Student: The starting design is an 86-residue minibinder: MLVNVDELSPEGQELFERMEELTGIRRRLSKILDAIDRALDEVEEKTGDKEIERRLYGLLEEVFAVRRAVTEAWYEVYERFMRVIS
Its target is an acetyltransferase: MSKRQRTALVPATCSRRSARTQQTKTATTSRRHGPIAIRAARATDGSIIARFNREMALETEGRRLGPQRVRRGVKALLADAAKGTYYVAESGGEVIGQLLITYEWSDWRNGNFWWIQSVFVAPDWRGRGVFKVLHAHVERLAQKRKDVCGVRLYVDAHNTKAKEVYARLGLRATHYELWETDFVLGR

The predicted pose of the binder on its target:
Amino acid sequence: MSKRQRTALVPATCSRRSARTQQTKTATTSRRHGPIAIRAARATDGSIIARFNREMALETEGRRLGPQRVRRGVKALLADAAKGTYYVAESGGEVIGQLLITYEWSDWRNGNFWWIQSVFVAPDWRGRGVFKVLHAHVERLAQKRKDVCGVRLYVDAHNTKAKEVYARLGLRATHYELWETDFVLGR
Amino acid sequence: MLVNVDELSPEGQELFERMEELTGIRRRLSKILDAIDRALDEVEEKTGDKEIERRLYGLLEEVFAVRRAVTEAWYEVYERFMRVIS
């Protein structure tokens, strides 16, 4: 191997606290990284999706989700388009990232908001634009549909990096706060 | 960021190889989790045997916890690697 040269991209920022806000990461690599394709999730993706949701909760909130409830919730969503649609990022036959779209009817706009939720990118794929490609895919779908009035997401109020990414993608902060009573996970 | 592995210091090369090793282990553990998940699907669909389901969930949790520990180790190596190449 007289001309051996190994070049790799390494995650520029990769921490357990940044997992849910992958949109703030810069590109990194390993030798296994190839092109990224986006698709709607299939029933056979249920295992990886449930695992990603559990990893996300641990990394971003320190919350341990029960595996049975998460598996059942993911299966229920995959079986019923009215609940939402997972989109996955795939490379070399491997699912490496995801997001979930759920729906909110707006009587003011006579249309549905698409909510971006459950964003996760595998640690060794962070900083490679996976979220940007996922977002671009669902944004194009949303804009082509007459029944979609916009796109929404939540962001941690202190996550200024994610807010900068979202602003560059055309999202704007609103003046609303989220208030809830949680009957399942509690605090 | 793009890094030429062959131009890294000896410590940088060692840390990079540790990250690659841990990534490989994580992928093997992911395959085991997928197999357990498929077994859960089969039991839930065909028999609904609650004792077997409970045992399979127990295995799922143990492998998930081991995989999580590997992920934490990967983060620790990554942080050290980034300091070395900075």
How does the binder sit?

Tutor: All structures and binding outcomes here are computer predictions, not measurements. The binder's opening strand pairs with the target's backbone from Arg6 to Val10. Its first helix presents Asp34, Asp37, Asp41 and Glu44 to a basic target surface of Arg51, Arg71 and Lys75. Its second helix lays aromatic side chains across the target's helices and loops.

Student: The first candidate is Y78L/R83E. Binder Tyr78, in the second helix, rests against target Val10, Pro11 and Cys14 and hydrogen-bonds to the Pro11 and Ala12 backbone. Binder Arg83 has no lasting contact. What happens?

Tutor: It scores far below the start, with no reliable pose. Leucine cannot make tyrosine's side-chain hydrogen bonds, a plausible cost, though R83E may contribute.

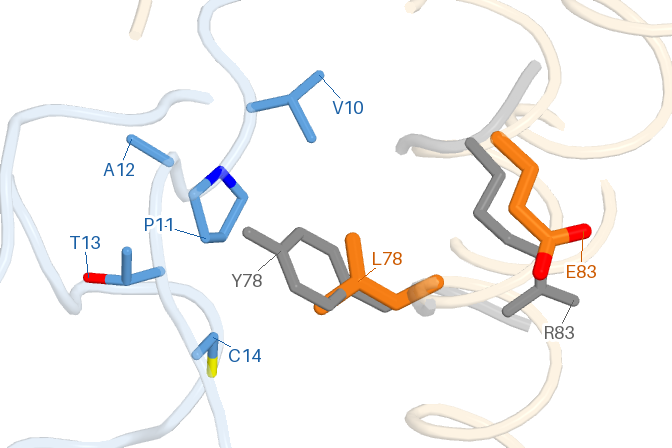
Y78L/R83E with target Val10 through Cys14, showing old side chains in gray, new ones in orange and target residues in blue. Only one of the repeated predictions is pictured each time, with dashes for its possible hydrogen bonds; the description keeps to bonds found in a majority of the models.

Student: And N4V/E44W/R67N? Binder Asn4 grazes target residues 5 to 7, and Glu44 forms salt bridges with target Arg71 and Lys75. Binder Arg67 pairs with target Glu55 but lies against the target's like-charged Arg51.

Tutor: The modelled interaction gets much weaker, and the binder's placement is uncertain. Trading an acid for bulky tryptophan beside basic residues is one possible cause.

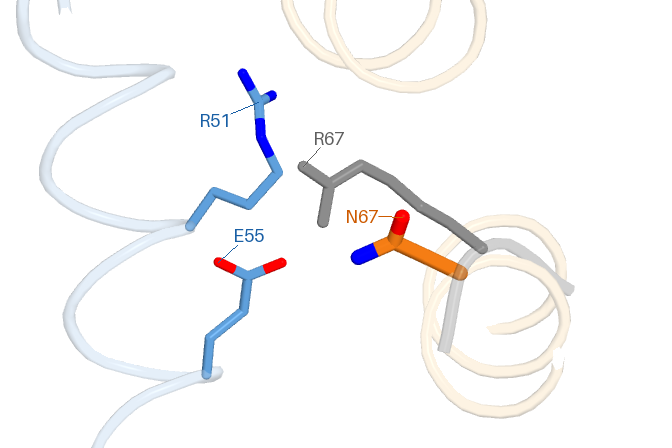
R67N with target Arg51 and Glu55.

Student: What about R67Y/T71I/S86A? It changes that same second-helix arginine, plus binder Thr71 and Ser86, which lack stable contacts.

Tutor: This scores above the start and becomes the best design so far. Binder Tyr67 lies against target Arg51 and Glu55, hydrogen-bonding to the latter. Binder Ile71 brushes target Glu55 and Pro123, while Ala86 stays free. Tyrosine probably preserves packing while removing charge repulsion, though its effect is not isolated. Binder Arg68 also switches its salt bridge from target Glu59 to Glu55.

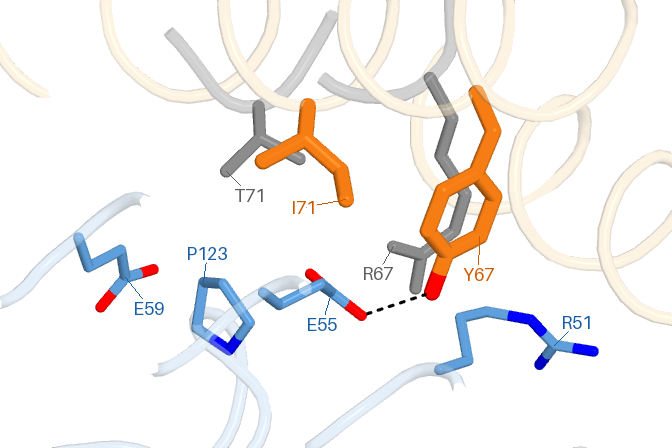
R67Y/T71I with target Arg51, Glu55, Glu59 and Pro123.

Student: With those carried forward, how does R27S/D34N/A69R fare? Binder Arg27 pairs with target Glu94, Asp34 engages target Ser47 and Arg51, and binder Ala69 has no regular partner.

Tutor: It falls far below the best design so far. Asn34 hydrogen-bonds to both of Asp34's partners, but Ser27 and Arg69 hold nothing. Losing the salt bridges at 27 and 34 may explain the drop.

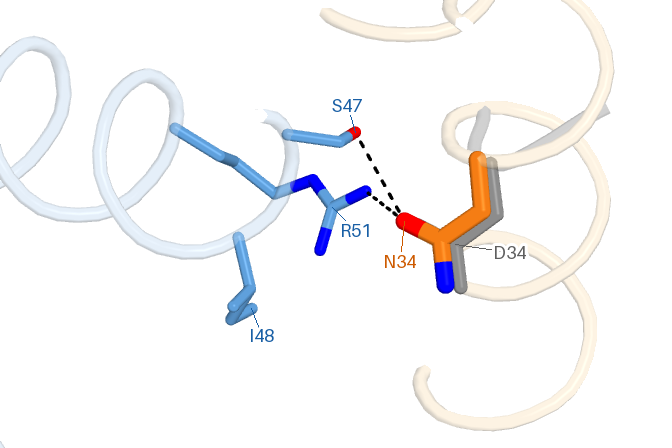
D34N with target Ser47, Ile48 and Arg51.

Student: Next is L33P/E44D/E61N. Besides Glu44's salt bridges, this involves binder Leu33, against target Arg51, and binder Glu61, which pairs with target Arg54 and touches Pro67.

Tutor: The modelled interaction weakens sharply, leaving no dependable pose. Proline may disrupt the first helix, while aspartate shortens a side chain's reach and asparagine removes a charge.

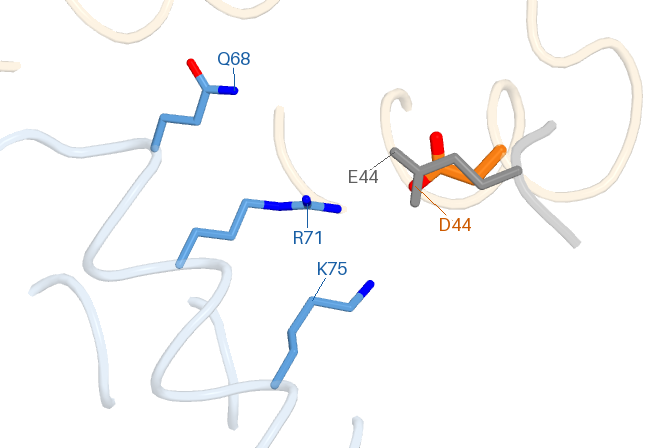
E44D with target Gln68, Arg71 and Lys75.

Student: What of M1Q/L2Q/D6H? In the best design so far, binder Met1 pairs backbones with target Gly127, Leu2 skims target Thr28, and binder Asp6 is unengaged.

Tutor: It scores about level and is not kept. The pose shifts, with Gln1 grazing target Thr29 and Gln2 grazing target Thr26. These side chains seem to matter little.

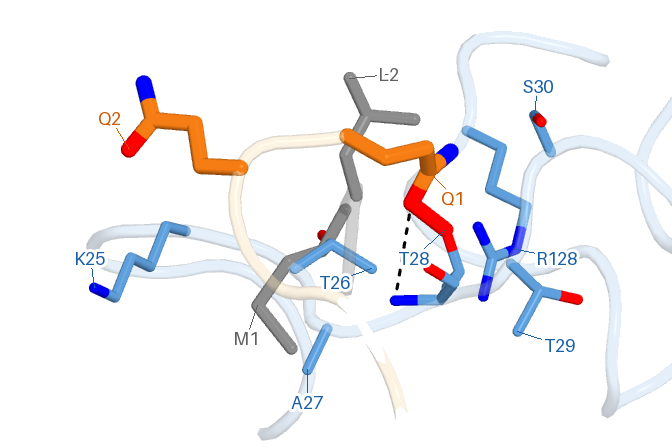
M1Q/L2Q with target Lys25 through Ser30 and Arg128.

Student: And D34K/E61D/W74F? The binder's acids pair with target Arg51 and Arg54 respectively, while its Trp74 covers target Pro123 and Asp124.

Tutor: This candidate scores far below the best design so far. Asp61 keeps its predecessor's contacts, but Lys34 hardly reaches target Arg51 and Phe74 disengages. The reversed charge and smaller ring are therefore the likelier causes.

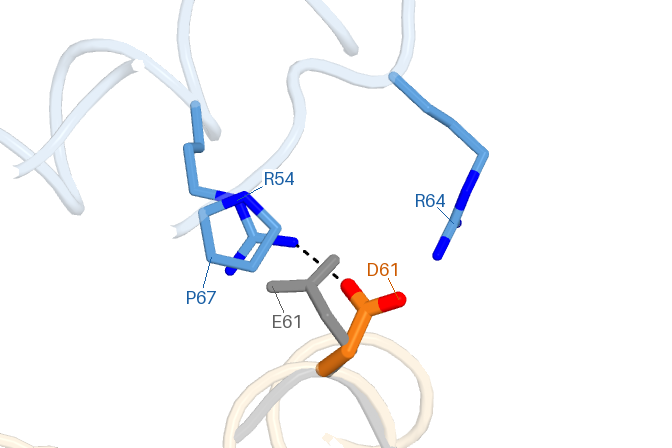
E61D with target Arg54, Arg64 and Pro67.

Student: How about R27S/S30D/Y75R? Binder Arg27 meets target Glu94, and binder Ser30 has a backbone hydrogen bond with target Arg51. Binder Tyr75 touches target Pro123 and hydrogen-bonds to Glu59 and Arg126.

Tutor: The result is a much weaker modelled interaction. In a shifted pose, Asp30 pairs with target Arg51 and Arg75 with target Glu59. However, Ser27 loses its partner and Arg75 approaches the target's positive Arg126, which together may outweigh those gains.

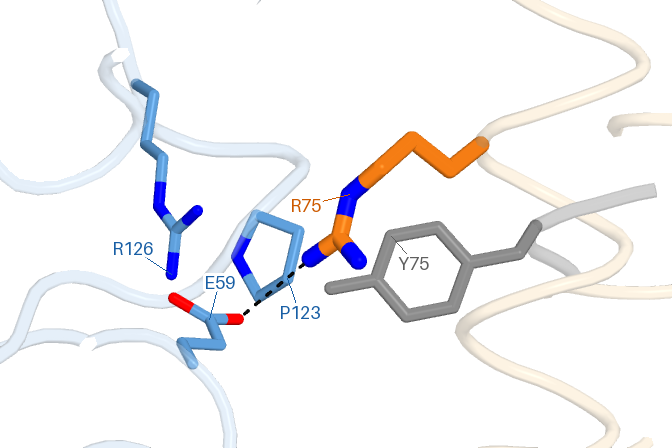
Y75R with target Glu59, Pro123 and Arg126.

Student: What does R26K/E44R do? Binder Arg26 bridges to target Glu94 and Asp124, and Glu44 to target Arg71 and Lys75.

Tutor: It lands far below the best design so far. Lys26 retains only target Asp124, while Arg44 loses its bridges and sits near target Arg72. A positive charge probably suits this basic patch poorly.

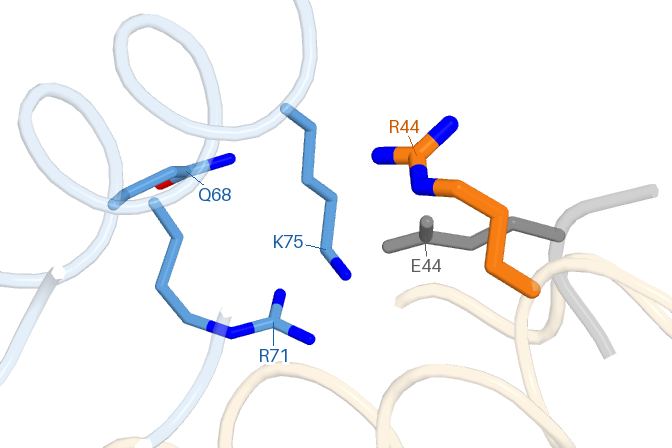
E44R with target Gln68, Arg71 and Lys75.

Student: Consider M1E/E44V/Y57S. Alongside Met1's backbone pairing and Glu44's bridges, it involves binder Tyr57, which lies across target Pro67, Gln68 and Arg71 and hydrogen-bonds to that arginine.

Tutor: The modelled interaction is greatly weakened. The binder shifts, Glu1 and Ser57 make only glancing contacts, and Val44 has no partner. Removing both an acid and a ring from around target Arg71 is the likely cost.

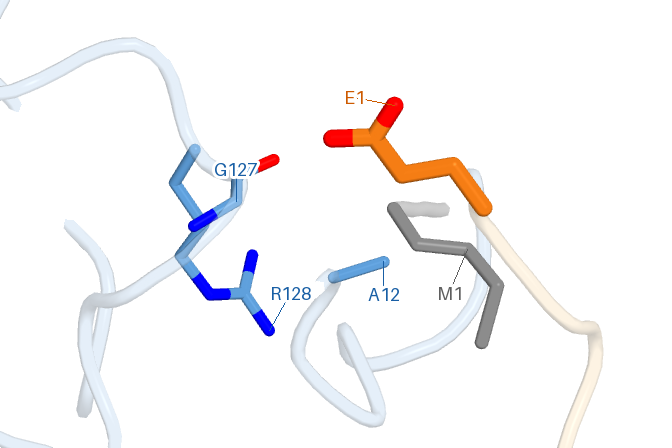
M1E with target Ala12, Gly127 and Arg128.

Student: And E44Q/Y57R/L60F? It changes the same partners of target Arg71, plus binder Leu60, which lightly touches target Pro67 and Arg71.

Tutor: That scores far below the best design so far, with no trustworthy pose. Neutralizing an acid while adding arginine plausibly spoils the charge match.

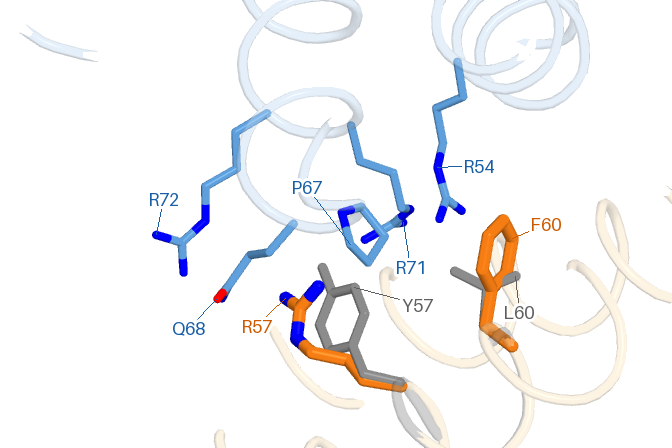
Y57R/L60F with target Arg54, Pro67, Gln68, Arg71 and Arg72.

Student: In L2A/L33R/E53A, binder Leu33 leans on target Arg51, while binder Leu2 and Glu53 just brush target Thr28 and Gln68 respectively. What follows?

Tutor: The modelled interaction becomes far weaker. No clear pose emerges, so repulsion between the new arginine and target Arg51 is only an inference.

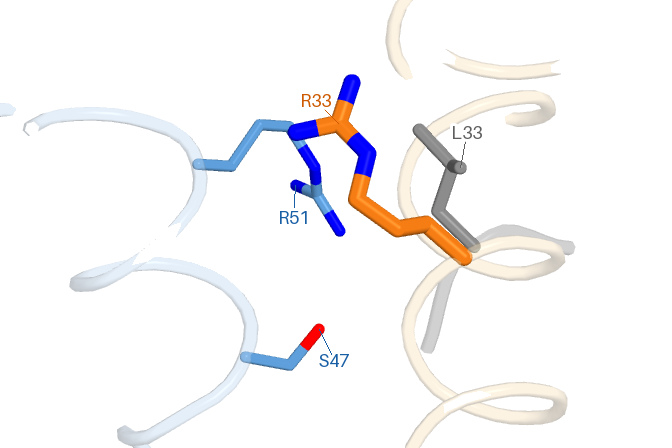
L33R with target Ser47 and Arg51.

Student: What about R27H/E44L/I71N? Binder Arg27 and Glu44 hold their first-helix salt bridges, and Ile71 skims target Glu55 and Pro123.

Tutor: It comes out far below the best design so far and cannot be placed with confidence. Losing charge pairing at separate points along that helix could be responsible.

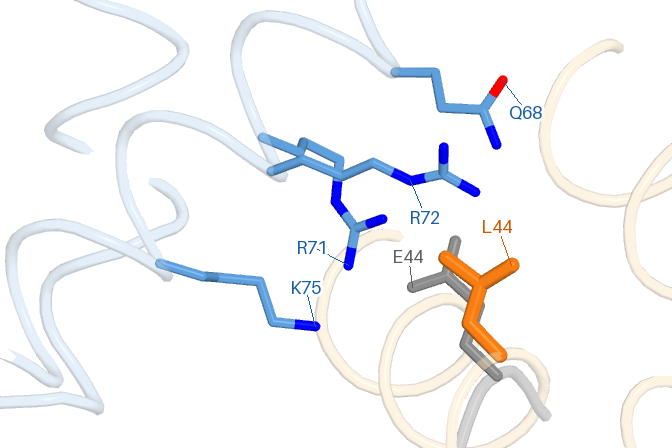
E44L with target Gln68, Arg71, Arg72 and Lys75.

Student: And M1V/E17D? Binder Met1 bonds to target Gly127's backbone, while binder Glu17 has no persistent contact.

Tutor: The modelled interaction is essentially unchanged, and neither mutation is retained. Val1 pairs backbones with target Val10, and Asp17 gains a salt bridge to target Arg6. The contacts do not explain why this brings no gain.

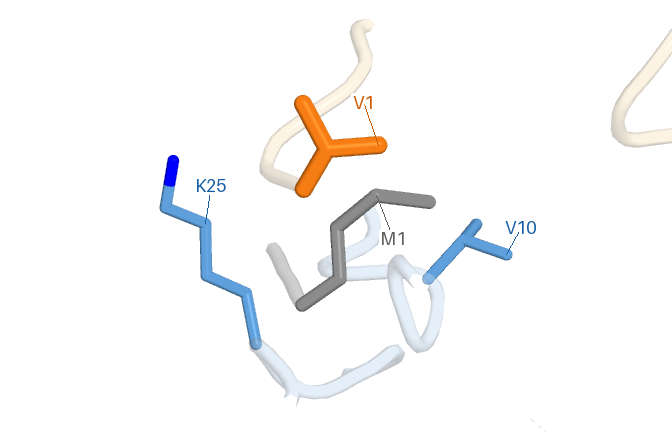
M1V with target Val10 and Lys25.

Student: How does M1Q/F64W/Y67K do? Met1 has its backbone bond, and binder Phe64 nestles among target Arg51, Arg54 and Leu58. Binder Tyr67 contacts target Arg51 and Glu55.

Tutor: It scores far below the best design so far, and its pose is unresolved. Tryptophan may be too bulky there, and lysine returns positive charge beside target Arg51.

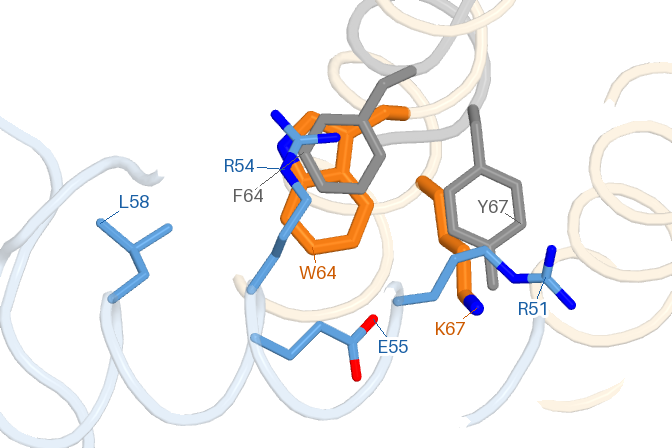
F64W/Y67K with target Arg51, Arg54, Glu55 and Leu58.

Student: What of T23V/R68M? Binder Thr23 grazes target Asp124, and binder Arg68 pairs with target Glu55 while resting on Leu58.

Tutor: The modelled interaction gets stronger, making this the best design so far. The pose shifts, with Val23 against target Asp124 and Met68 against target Glu55 and Leu58. Closer nonpolar packing at either position may more than repay the lost salt bridge.

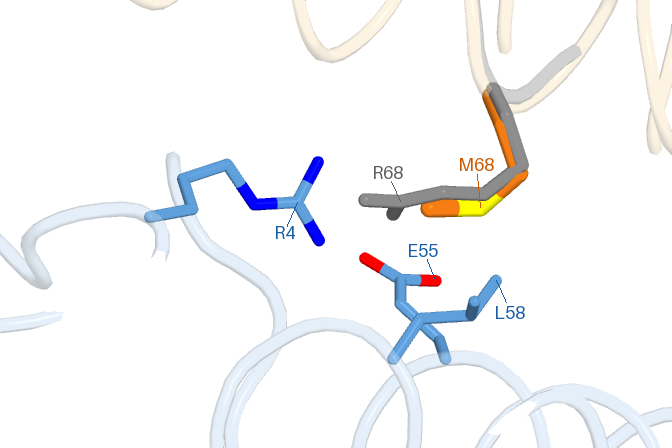
R68M with target Arg4, Glu55 and Leu58.

Student: Building on that, what about F16L/A65D/Y75K? Binder Phe16 touches target Ala12, and binder Ala65 is unengaged. Binder Tyr75 rests on target Pro123 and hydrogen-bonds to Arg126.

Tutor: It scores above the best design so far and replaces it. Leu16 meets target Ala8, and Asp65 pairs with target Arg64. Binder Lys75 lies along target Cys14 and Pro123 and bridges to Glu59, despite nearby Arg126. The added charge pairs may help. Arginine at 75 had the same charged neighbours, so that earlier drop may reflect its shape or its companion mutations.

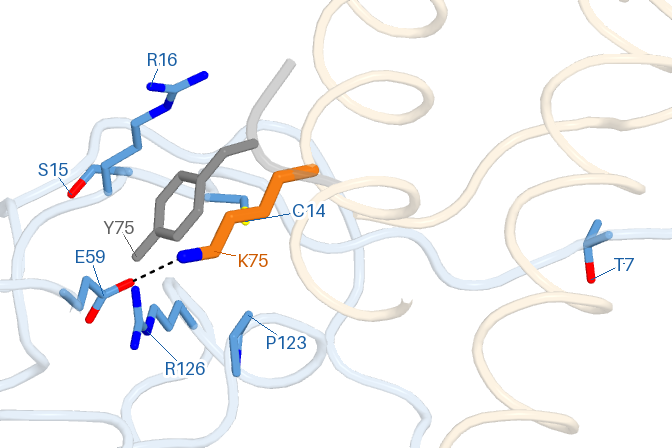
Y75K with target Cys14, Glu59, Pro123, Arg126 and nearby residues.

Student: Which design comes out best overall?

Tutor: The one combining R67Y/T71I/S86A, T23V/R68M and F16L/A65D/Y75K, which scores far above the start and has a confidently predicted interface: MLVNVDELSPEGQELLERMEELVGIRRRLSKILDAIDRALDEVEEKTGDKEIERRLYGLLEEVFDVYMAVIEAWKEVYERFMRVIA

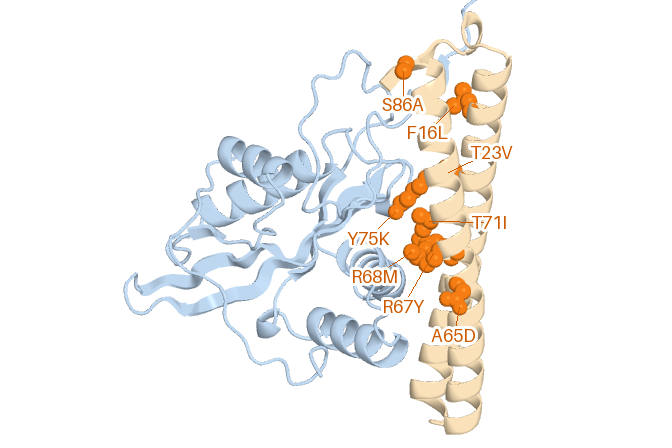
The final complex, with the target pale blue, the binder pale orange and side chains that differ from the start as orange spheres.

Student: What does this target want from a binder?

Tutor: The mutations come in groups, so individual roles remain inferences. The predictions favor acids at binder positions 34, 37, 41, 44, 61 and 65, facing target Arg51, Arg54, Arg64, Arg71 and Lys75. Binder arginines at 26 and 27 complement target Glu94 and Asp124.

For packing, they favor binder Leu33, Phe64 and Tyr67 around target Arg51, binder Tyr57 against target Arg71, and binder Trp74 and Tyr78 on the target's loops. Nonpolar side chains suit binder positions 23 and 68, and lysine fits at 75. The opening strand pairs through its backbone and tolerates changes at its tip.

They argue against positive charge facing the basic surface, proline within the first helix, shrinking the rings at 57, 74 or 78, and giving up binder Arg27 or Glu44, since every candidate replacing either has a much weaker modelled interaction.